# Designing a nanobody against a CAP domain-containing protein from Strongyloididae

Target sequence: MKKYFLIFFIFFFQVLSQDNNITLCNDHFMTSYLRDYVVWYHNQKRLSLSTKNTCLPIAKKLNELTYDCNLENTAVNASMSCKLELYDDDEIGENLYMGNNALDYIYNVNDALERWWTQHINLESIYFNHTHNILNFGQMAWADSLRVGCAVKTCNTKTLFICHYQPRGNIVGEPIYNIETQCSNGTNCKSFNGNFCNNITGYC

Starting nanobody, numbered sequentially along the chain: QVQLVESGGGLVQAGGSLRLSCAASGSTLSDFNTGWYRQAPGKQRELVAAIFIDGFIIYADSVKGRFTLSRDNAKNTVYLQMNSLKPEDTAVYYCNVFSEESYWGQGTQVTVSS

Predicted structure:
Amino acid sequence: MKKYFLIFFIFFFQVLSQDNNITLCNDHFMTSYLRDYVVWYHNQKRLSLSTKNTCLPIAKKLNELTYDCNLENTAVNASMSCKLELYDDDEIGENLYMGNNALDYIYNVNDALERWWTQHINLESIYFNHTHNILNFGQMAWADSLRVGCAVKTCNTKTLFICHYQPRGNIVGEPIYNIETQCSNGTNCKSFNGNFCNNITGYC
Amino acid sequence: QVQLVESGGGLVQAGGSLRLSCAASGSTLSDFNTGWYRQAPGKQRELVAAIFIDGFIIYADSVKGRFTLSRDNAKNTVYLQMNSLKPEDTAVYYCNVFSEESYWGQGTQVTVSS
């Protein structure tokens, strides 16, 4: 009885210690509303791939991303150089952005997310390849990614925004996401050029 | 091109409520990401709440749970309902669209007395 009580007490204390040891997001510039927007934007766009409202091949359900404060910390570390430089860790996916300063970082974050996602207009194959200029979209839409964390920083006249992802995406020759069906013929691709879905290719 | 007019400010006791209005003309407000900003004396202008084109709404931590932002597309107007007002909410409140450069109007004064 005392032996089982001690084992139960140790296990219960370990659970409480894990809760108390959860890494909190504490970067002052990446505010709670920026984190909420980043997660919502990714998940709203990832969900849209599984509907008939896109000009892309219809996806099987993608994982929802969760915000991860350890990835925020790696993004903060990557931002310290104030340069568009690749982070030195092959297991972390990364999206980079540099834009003009604005009154509030929400402008830069929104601009970054929109520019990254809009790369989908260059999609020619669901299998990732560096030559298709889809690096940012590929990571955002990577079906097997689970977590995202970001950093934003003013660098003189420019604002740097970095997002880190795990599991990383953009593995050459692997699919960005698994296709359920091709896009519907005649779907209006109202993104940037007003094209219609080509049901032969499955792309705009 | 978008012309925005703020209204609804005033003097209120702590714990009271106000509703600010941001009326747009010359363009459809739902085509823009729109934010409420405030500036207290001696402080930098800060974002209070924003509504995005796709309808997502954000709040600064200092106002979350007390302020509610809404958009009425028929009236081409964004509203900021401010409840449980505190003296630290005293500021000039501005409505503006997201841009790299911003031109600010006069705003509307909110004063919360203790």
């Amino acid at each position: 009885m005392k032996k089982y009580f001690l084992i139960f007490f140790i296990f219960f204390f370990q659970v409480l210690s894990q809760d108390n040891n959860i890494t909190l997001c504490n970067d002052h510039f990446m505010t709670s509303y920026l984190r909420d927007y980043v997660v919502w934007y990714h998940n709203q766009k990832r969900l849209s791939l599984s509907t008939k409202n896109t000009c892309l091949p219809i996806a099987k359900k993608l994982n929802e991303l969760t915000y991860d404060c350890n990835l925020e910390n790696t993004a903060v570390n990557a931002s310290m150089s104030c340069k568009l430089e690749l982070y030195d860790d092959d297991e972390i996916g990364e999206n980079l952005y540099m834009g003009n300063n604005a009154l509030d970082y929400i402008y830069n974050v929104n601009d970054a997310l929109e520019r990254w996602w809009t790369q989908h207009i260059n999609l020619e194959s669901i299998y990732f390849n560096h030559t298709h200029n889809i690096l940012n979209f590929g990571q955002m839409a990577w079906a097997d990614s689970l977590r995202v964390g970001c950093a934003v920083k003013t660098c003189n006249t420019k604002t740097l925004f970095i997002c880190h992802y795990q599991p990383r995406g953009n593995i050459v020759g692997e699919p960005i996401y698994n296709i359920e069906t091709q896009c519907s013929n005649g779907t209006n691709c109202k993104s940037f050029n007003g094209n219609f879905c080509n049901n032969i290719t499955g792309y705009c | 091109q978008v012309q925005l007019v703020e209204s609804g400010g005033g003097l209120v006791q702590a714990g009271g409520s106000l509703r600010l209005s941001c009326a747009a003309s010359g363009s459809t407000l739902s085509d823009f990401n729109t934010g409420w900003y405030r500036q207290a004396p001696g402080k930098q202008r800060e974002l209070v709440a924003a509504i995005f084109i796709d309808g997502f709404i954000i709040y600064a931590d200092s106002v979350k749970g007390r302020f509610t932002l809404s958009r009425d597309n028929a009236k081409n107007t964004v509203y900021l309902q401010m409840n449980s007002l505190k003296p630290e909410d005293t500021a000039v409140y501005y409505c503006n669209v997201f841009s790299e450069e911003s031109y600010w109007g006069q705003g509307t004064q909110v004063t919360v007395s203790s």

All structures and binding outcomes here are computed predictions, and none comes from an experiment.

## CDR2 and its CDR3 neighbours

Would swapping the starting binder for the F52A, Y59F variant improve our hit?

Prediction: No, a large setback, with no reliable pose. Binder F52 packs against target Y37, I106 and N110, whereas Y59 only grazes target Y33. Shrinking the phenyl ring to a methyl probably leaves a cavity, though the edits are not separated.

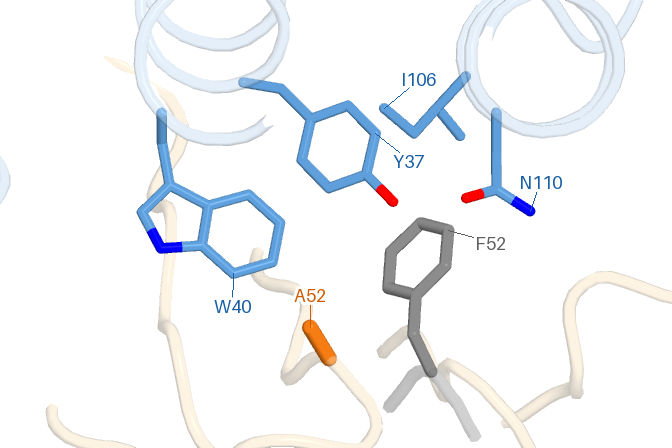
F52A beside target Y37, W40, I106 and N110, with the old side chain gray, the new one orange and target residues blue. Each close-up shows one of several predicted models, with close polar atoms joined by dashes; some don't hold up in repeat predictions, and the text doesn't count them.

What is the verdict on D54G with S99G: a help, a hindrance or neither?

Prediction: A help, and this becomes the baseline. Binder position 54 goes from packing on target W40 to brushing it, while 99 trades light contact with target A102 and Y107 for N110. Binder Y37 and N96 gain hydrogen bonds to target Y107, though F98 loses target I106 and E100 loses Y107. Glycine's flexibility may let the loops settle differently.

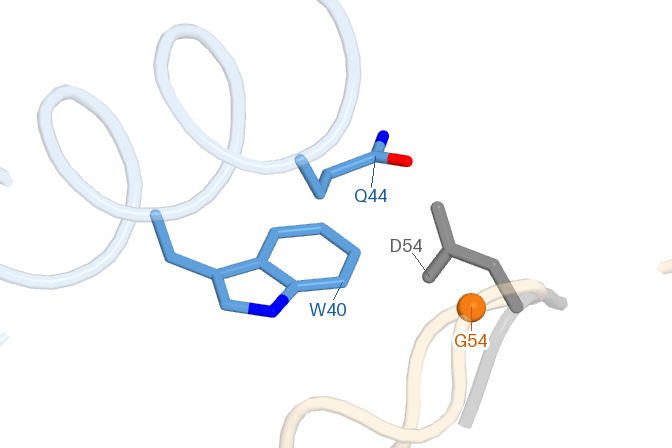
D54G near target W40 and Q44.

Should F52L with G54D go into affinity maturation?

Prediction: No; the pair seems to undermine binding. Binder L52 still reaches target Y37 and I106. The restored D54 packs on target Y37 and W40 and hydrogen-bonds to the former, but sits near the like charge of target E114. The pose shifts and both hydrogen bonds to target Y107 disappear, which may outweigh the new contacts.

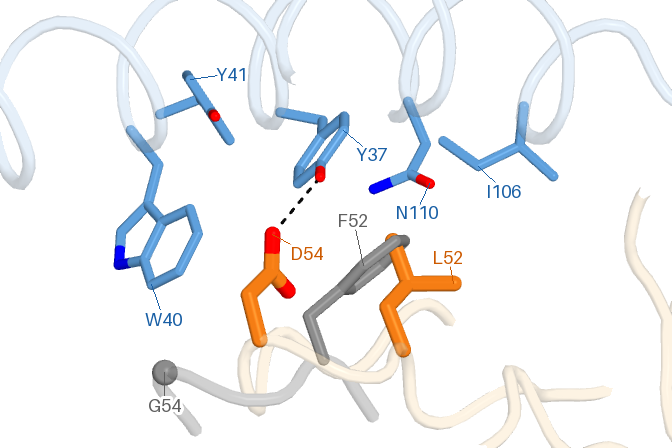
F52L and G54D among target Y37, W40, Y41, I106 and N110.

Are F52L, G54D and F56L together expected to increase affinity?

Prediction: No; a large decrease is expected, and no convincing pose emerges. Only F56L distinguishes this from the previous variant. Binder F56 lies against target D36, Y37 and W40, and leucine probably cannot replace its broad, flat face.

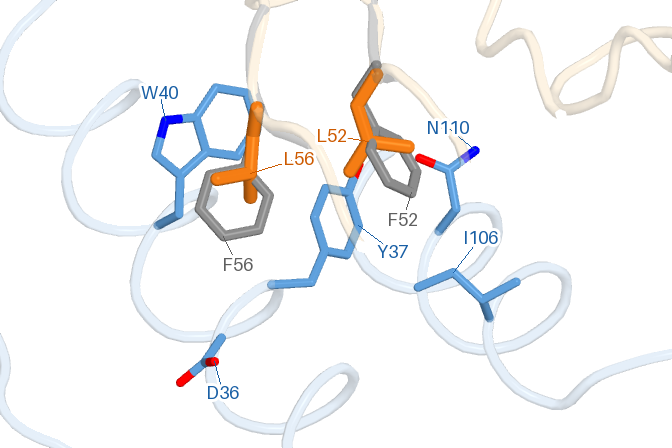
F52L and F56L overlaid on the baseline pose, near target D36, Y37, W40, I106 and N110.

Any binding benefit from F56Y with I58V?

Prediction: None; the pair is a serious liability. Binder Y56 keeps target Y37 and W40 but loses D36, and the shorter V58 keeps target Y33 but loses I106. Binder Y37 also loses its hydrogen bond to target Y107. New contacts with target D104 and S32 apparently do not compensate.

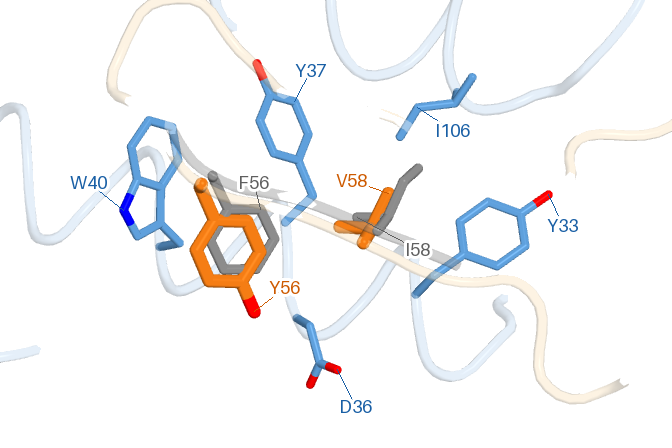
F56Y and I58V against target Y33, D36, Y37, W40 and I106.

In what direction, if any, would F52Y with I58V move binding?

Prediction: Sharply downward, leaving the pose uncertain. Binder F52 and I58 both pack on target I106. One edit brings a hydroxyl to this greasy patch and the other removes a carbon, so either could be responsible.

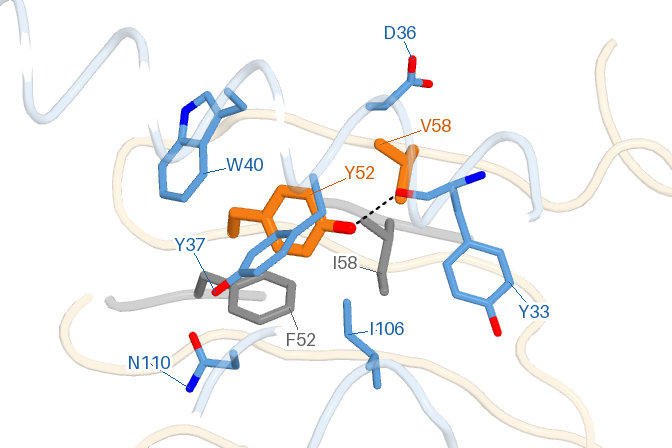
F52Y and I58V near target Y33, Y37, I106 and N110.

Would trading the baseline for the F52M, I53L, F98W variant improve our hit?

Prediction: Yes, an improvement, and all three edits enter the baseline. Binder M52 keeps target Y37 and I106 and adds N110. The larger W98 ring spans target I106 and Y107, where F98 reached only Y107. Binder L53 now brushes target W40, and L47 gains packing on target D104. Flexible methionine and broad tryptophan plausibly fill the surface better, but neither is tested alone.

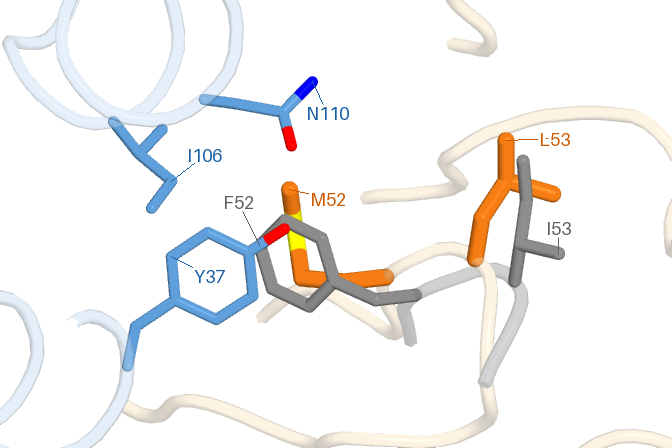
F52M and I53L, with target Y37, I106 and N110.

## Positions facing target Y33 and W40

How do N33D, G54L and I58L rate together: help, hindrance or neither?

Prediction: A hindrance. Binder D33 turns a faint contact with target N110 into a hydrogen bond, L54 packs on target W40 where glycine hardly reached, and L58 keeps isoleucine's partners, target Y33 and I106. These contacts do not explain the decline.

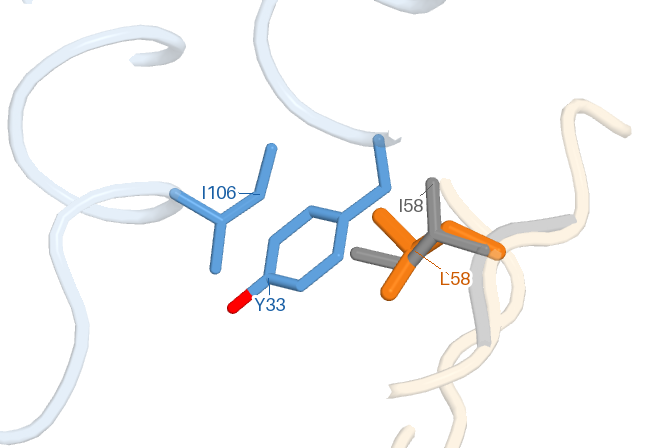
I58L beside target Y33 and I106.

Should L53I with I58L be taken into affinity maturation?

Prediction: Yes; the pair seems to boost binding and joins the baseline. Binder position 53 returns to isoleucine and still only skims target W40, while L58 again packs on target Y33 and I106. The partners are unchanged, so leucine's different branching may simply fit better. This also suggests that the previous loss came from N33D or G54L.

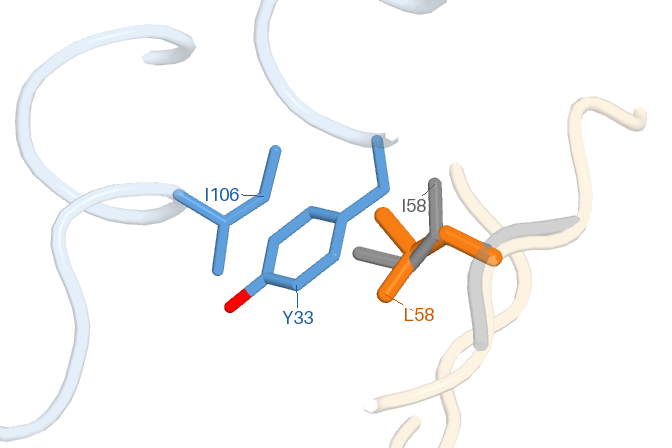
I58L with target Y33 and I106.

Is G55K with Y59L expected to raise affinity?

Prediction: No; a decrease is expected. Binder K55 loses glycine's slight contact with target W40, and L59 grazes target Y33 as tyrosine did. Such small contact changes explain little; the cost may lie in the shape of CDR2.

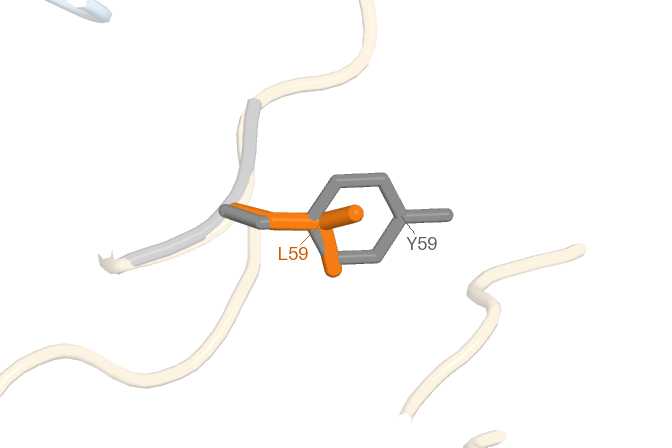
Y59L, with the baseline binder overlaid on the new pose and no target residue close enough to draw.

Is there any binding benefit from G54L with F56S?

Prediction: None; the pair is a major liability and yields no dependable pose. Leucine adds bulk at binder position 54 beside target W40, while serine removes the ring covering target D36, Y37 and W40. An earlier G54L variant kept its pose, which points toward the missing ring.

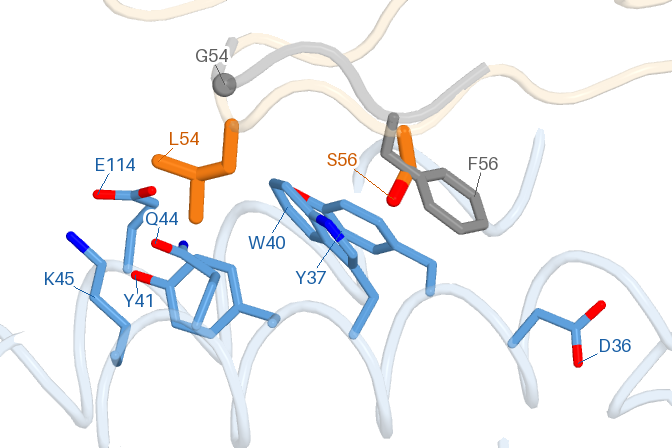
F56S and G54L overlaid on the baseline pose, near target D36, Y37, W40 and E114.

Which way, if any, would G55L, F56Y and L58M move binding?

Prediction: Steeply downward. Binder L55 loses the light touch on target W40, Y56 keeps phenylalanine's partners, and M58 adds target Y37 to Y33 and I106. Elsewhere, binder L47 loses target D104 while other framework residues gain contacts. None of this accounts for the drop, although both F56Y variants fare poorly, hinting that the hydroxyl is unwelcome.

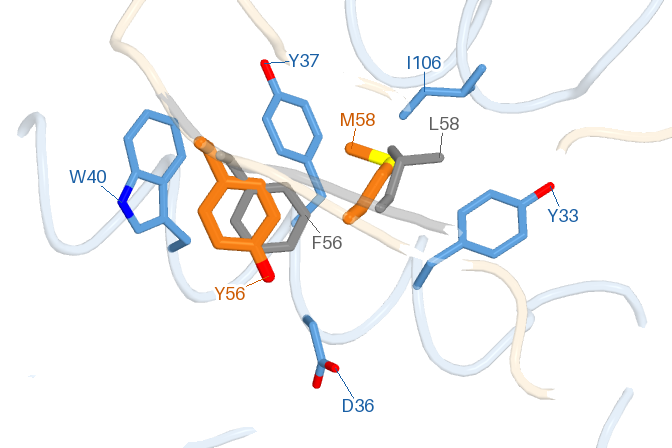
F56Y and L58M against target Y33, D36, Y37, W40 and I106.

Would replacing the baseline with the G55P, L58D variant improve our hit?

Prediction: No, a severe setback, without a credible pose. Aspartate puts a charge where binder L58 packs on target Y33 and I106, and burying it is probably costly. Proline could also distort the loop where binder G55 skirts target W40.

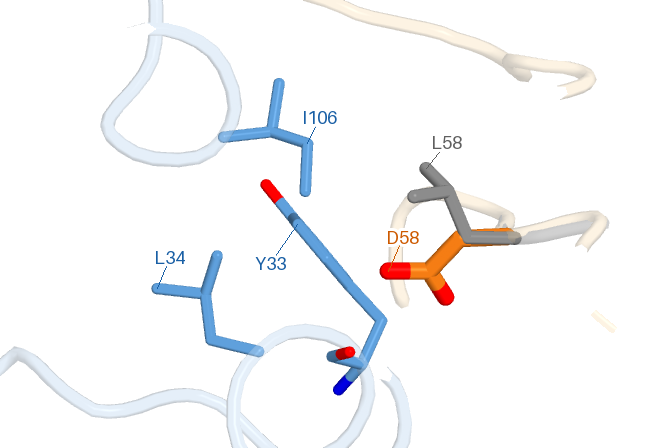
L58D overlaid on the baseline pose, near target Y33, L34 and I106.

Is N33G with L58Q a help, a hindrance or neither?

Prediction: A considerable hindrance, and the pose is unresolved. Binder N33 only brushes target N110, so L58Q is the likelier cause. Though uncharged, glutamine's polar amide seems ill suited to leucine's place against target Y33 and I106.

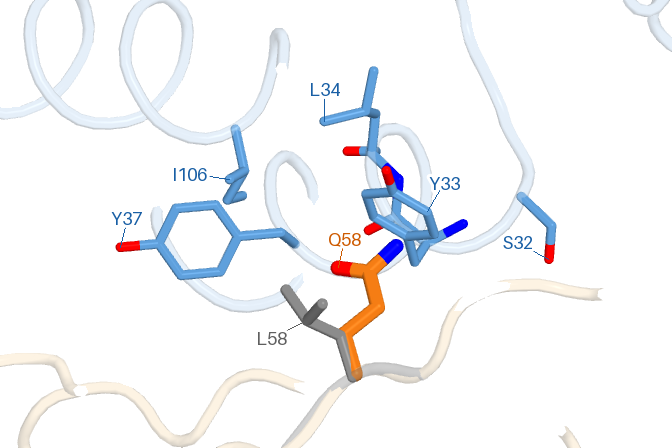
L58Q overlaid on the baseline pose, near target S32, Y33, L34, Y37 and I106.

## The aromatic contacts of CDR2 and CDR3

Do F56I and W98M belong in affinity maturation?

Prediction: No; they seem to undermine binding badly, and no trustworthy pose results. Binder F56 covers target D36, Y37 and W40, and W98 rests on target Y107. Aliphatic replacements stay hydrophobic but probably lack the flat surfaces these aromatic partners suit.

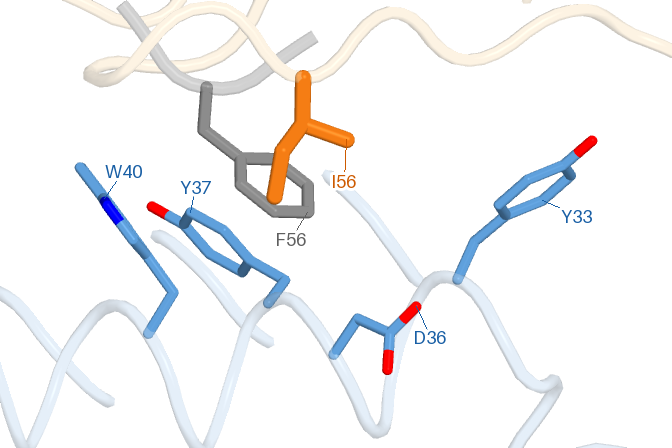
F56I beside target Y33, D36, Y37 and W40.

## What the target wants from a binder

The best design carries F52M, D54G, I58L, F98W and S99G. It is predicted to bind far better than the starting nanobody, with a confidently modelled interface.

Final sequence: QVQLVESGGGLVQAGGSLRLSCAASGSTLSDFNTGWYRQAPGKQRELVAAIMIGGFILYADSVKGRFTLSRDNAKNTVYLQMNSLKPEDTAVYYCNVWGEESYWGQGTQVTVSS

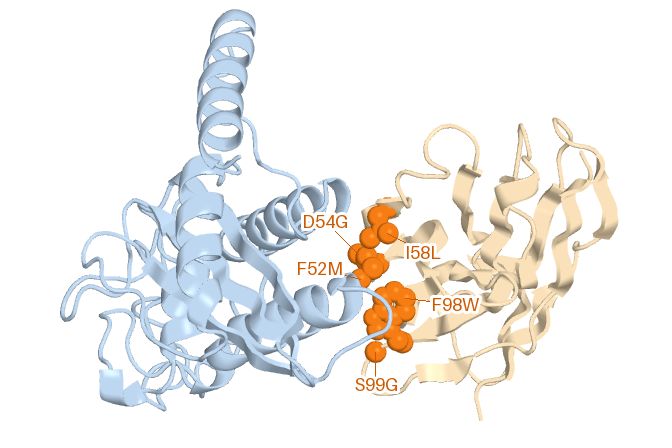
The final complex, with the target pale blue, the binder pale orange and side chains that differ from the start as orange spheres.

The predictions favor hydrophobic coverage of the target's helical residues. On the binder, that means phenylalanine at 56 against target D36, Y37 and W40; methionine at 52 against target Y37, I106 and N110; leucine at 58 against target Y33 and I106; and a large aromatic at 98 against target Y107. They also favor keeping the hydrogen bonds from binder Y37 and N96 to target Y107, and the framework packing of binder Y37 and W104 on target L103 and of binder L47 on target Y33 and D104.

Glycine is favored at binder positions 54 and 55, and accompanies a predicted gain at 99. The predictions argue against replacing F56, putting alanine, leucine or tyrosine at 52, or making 58 shorter, polar or charged. Because every variant combines edits, these preferences remain inferences.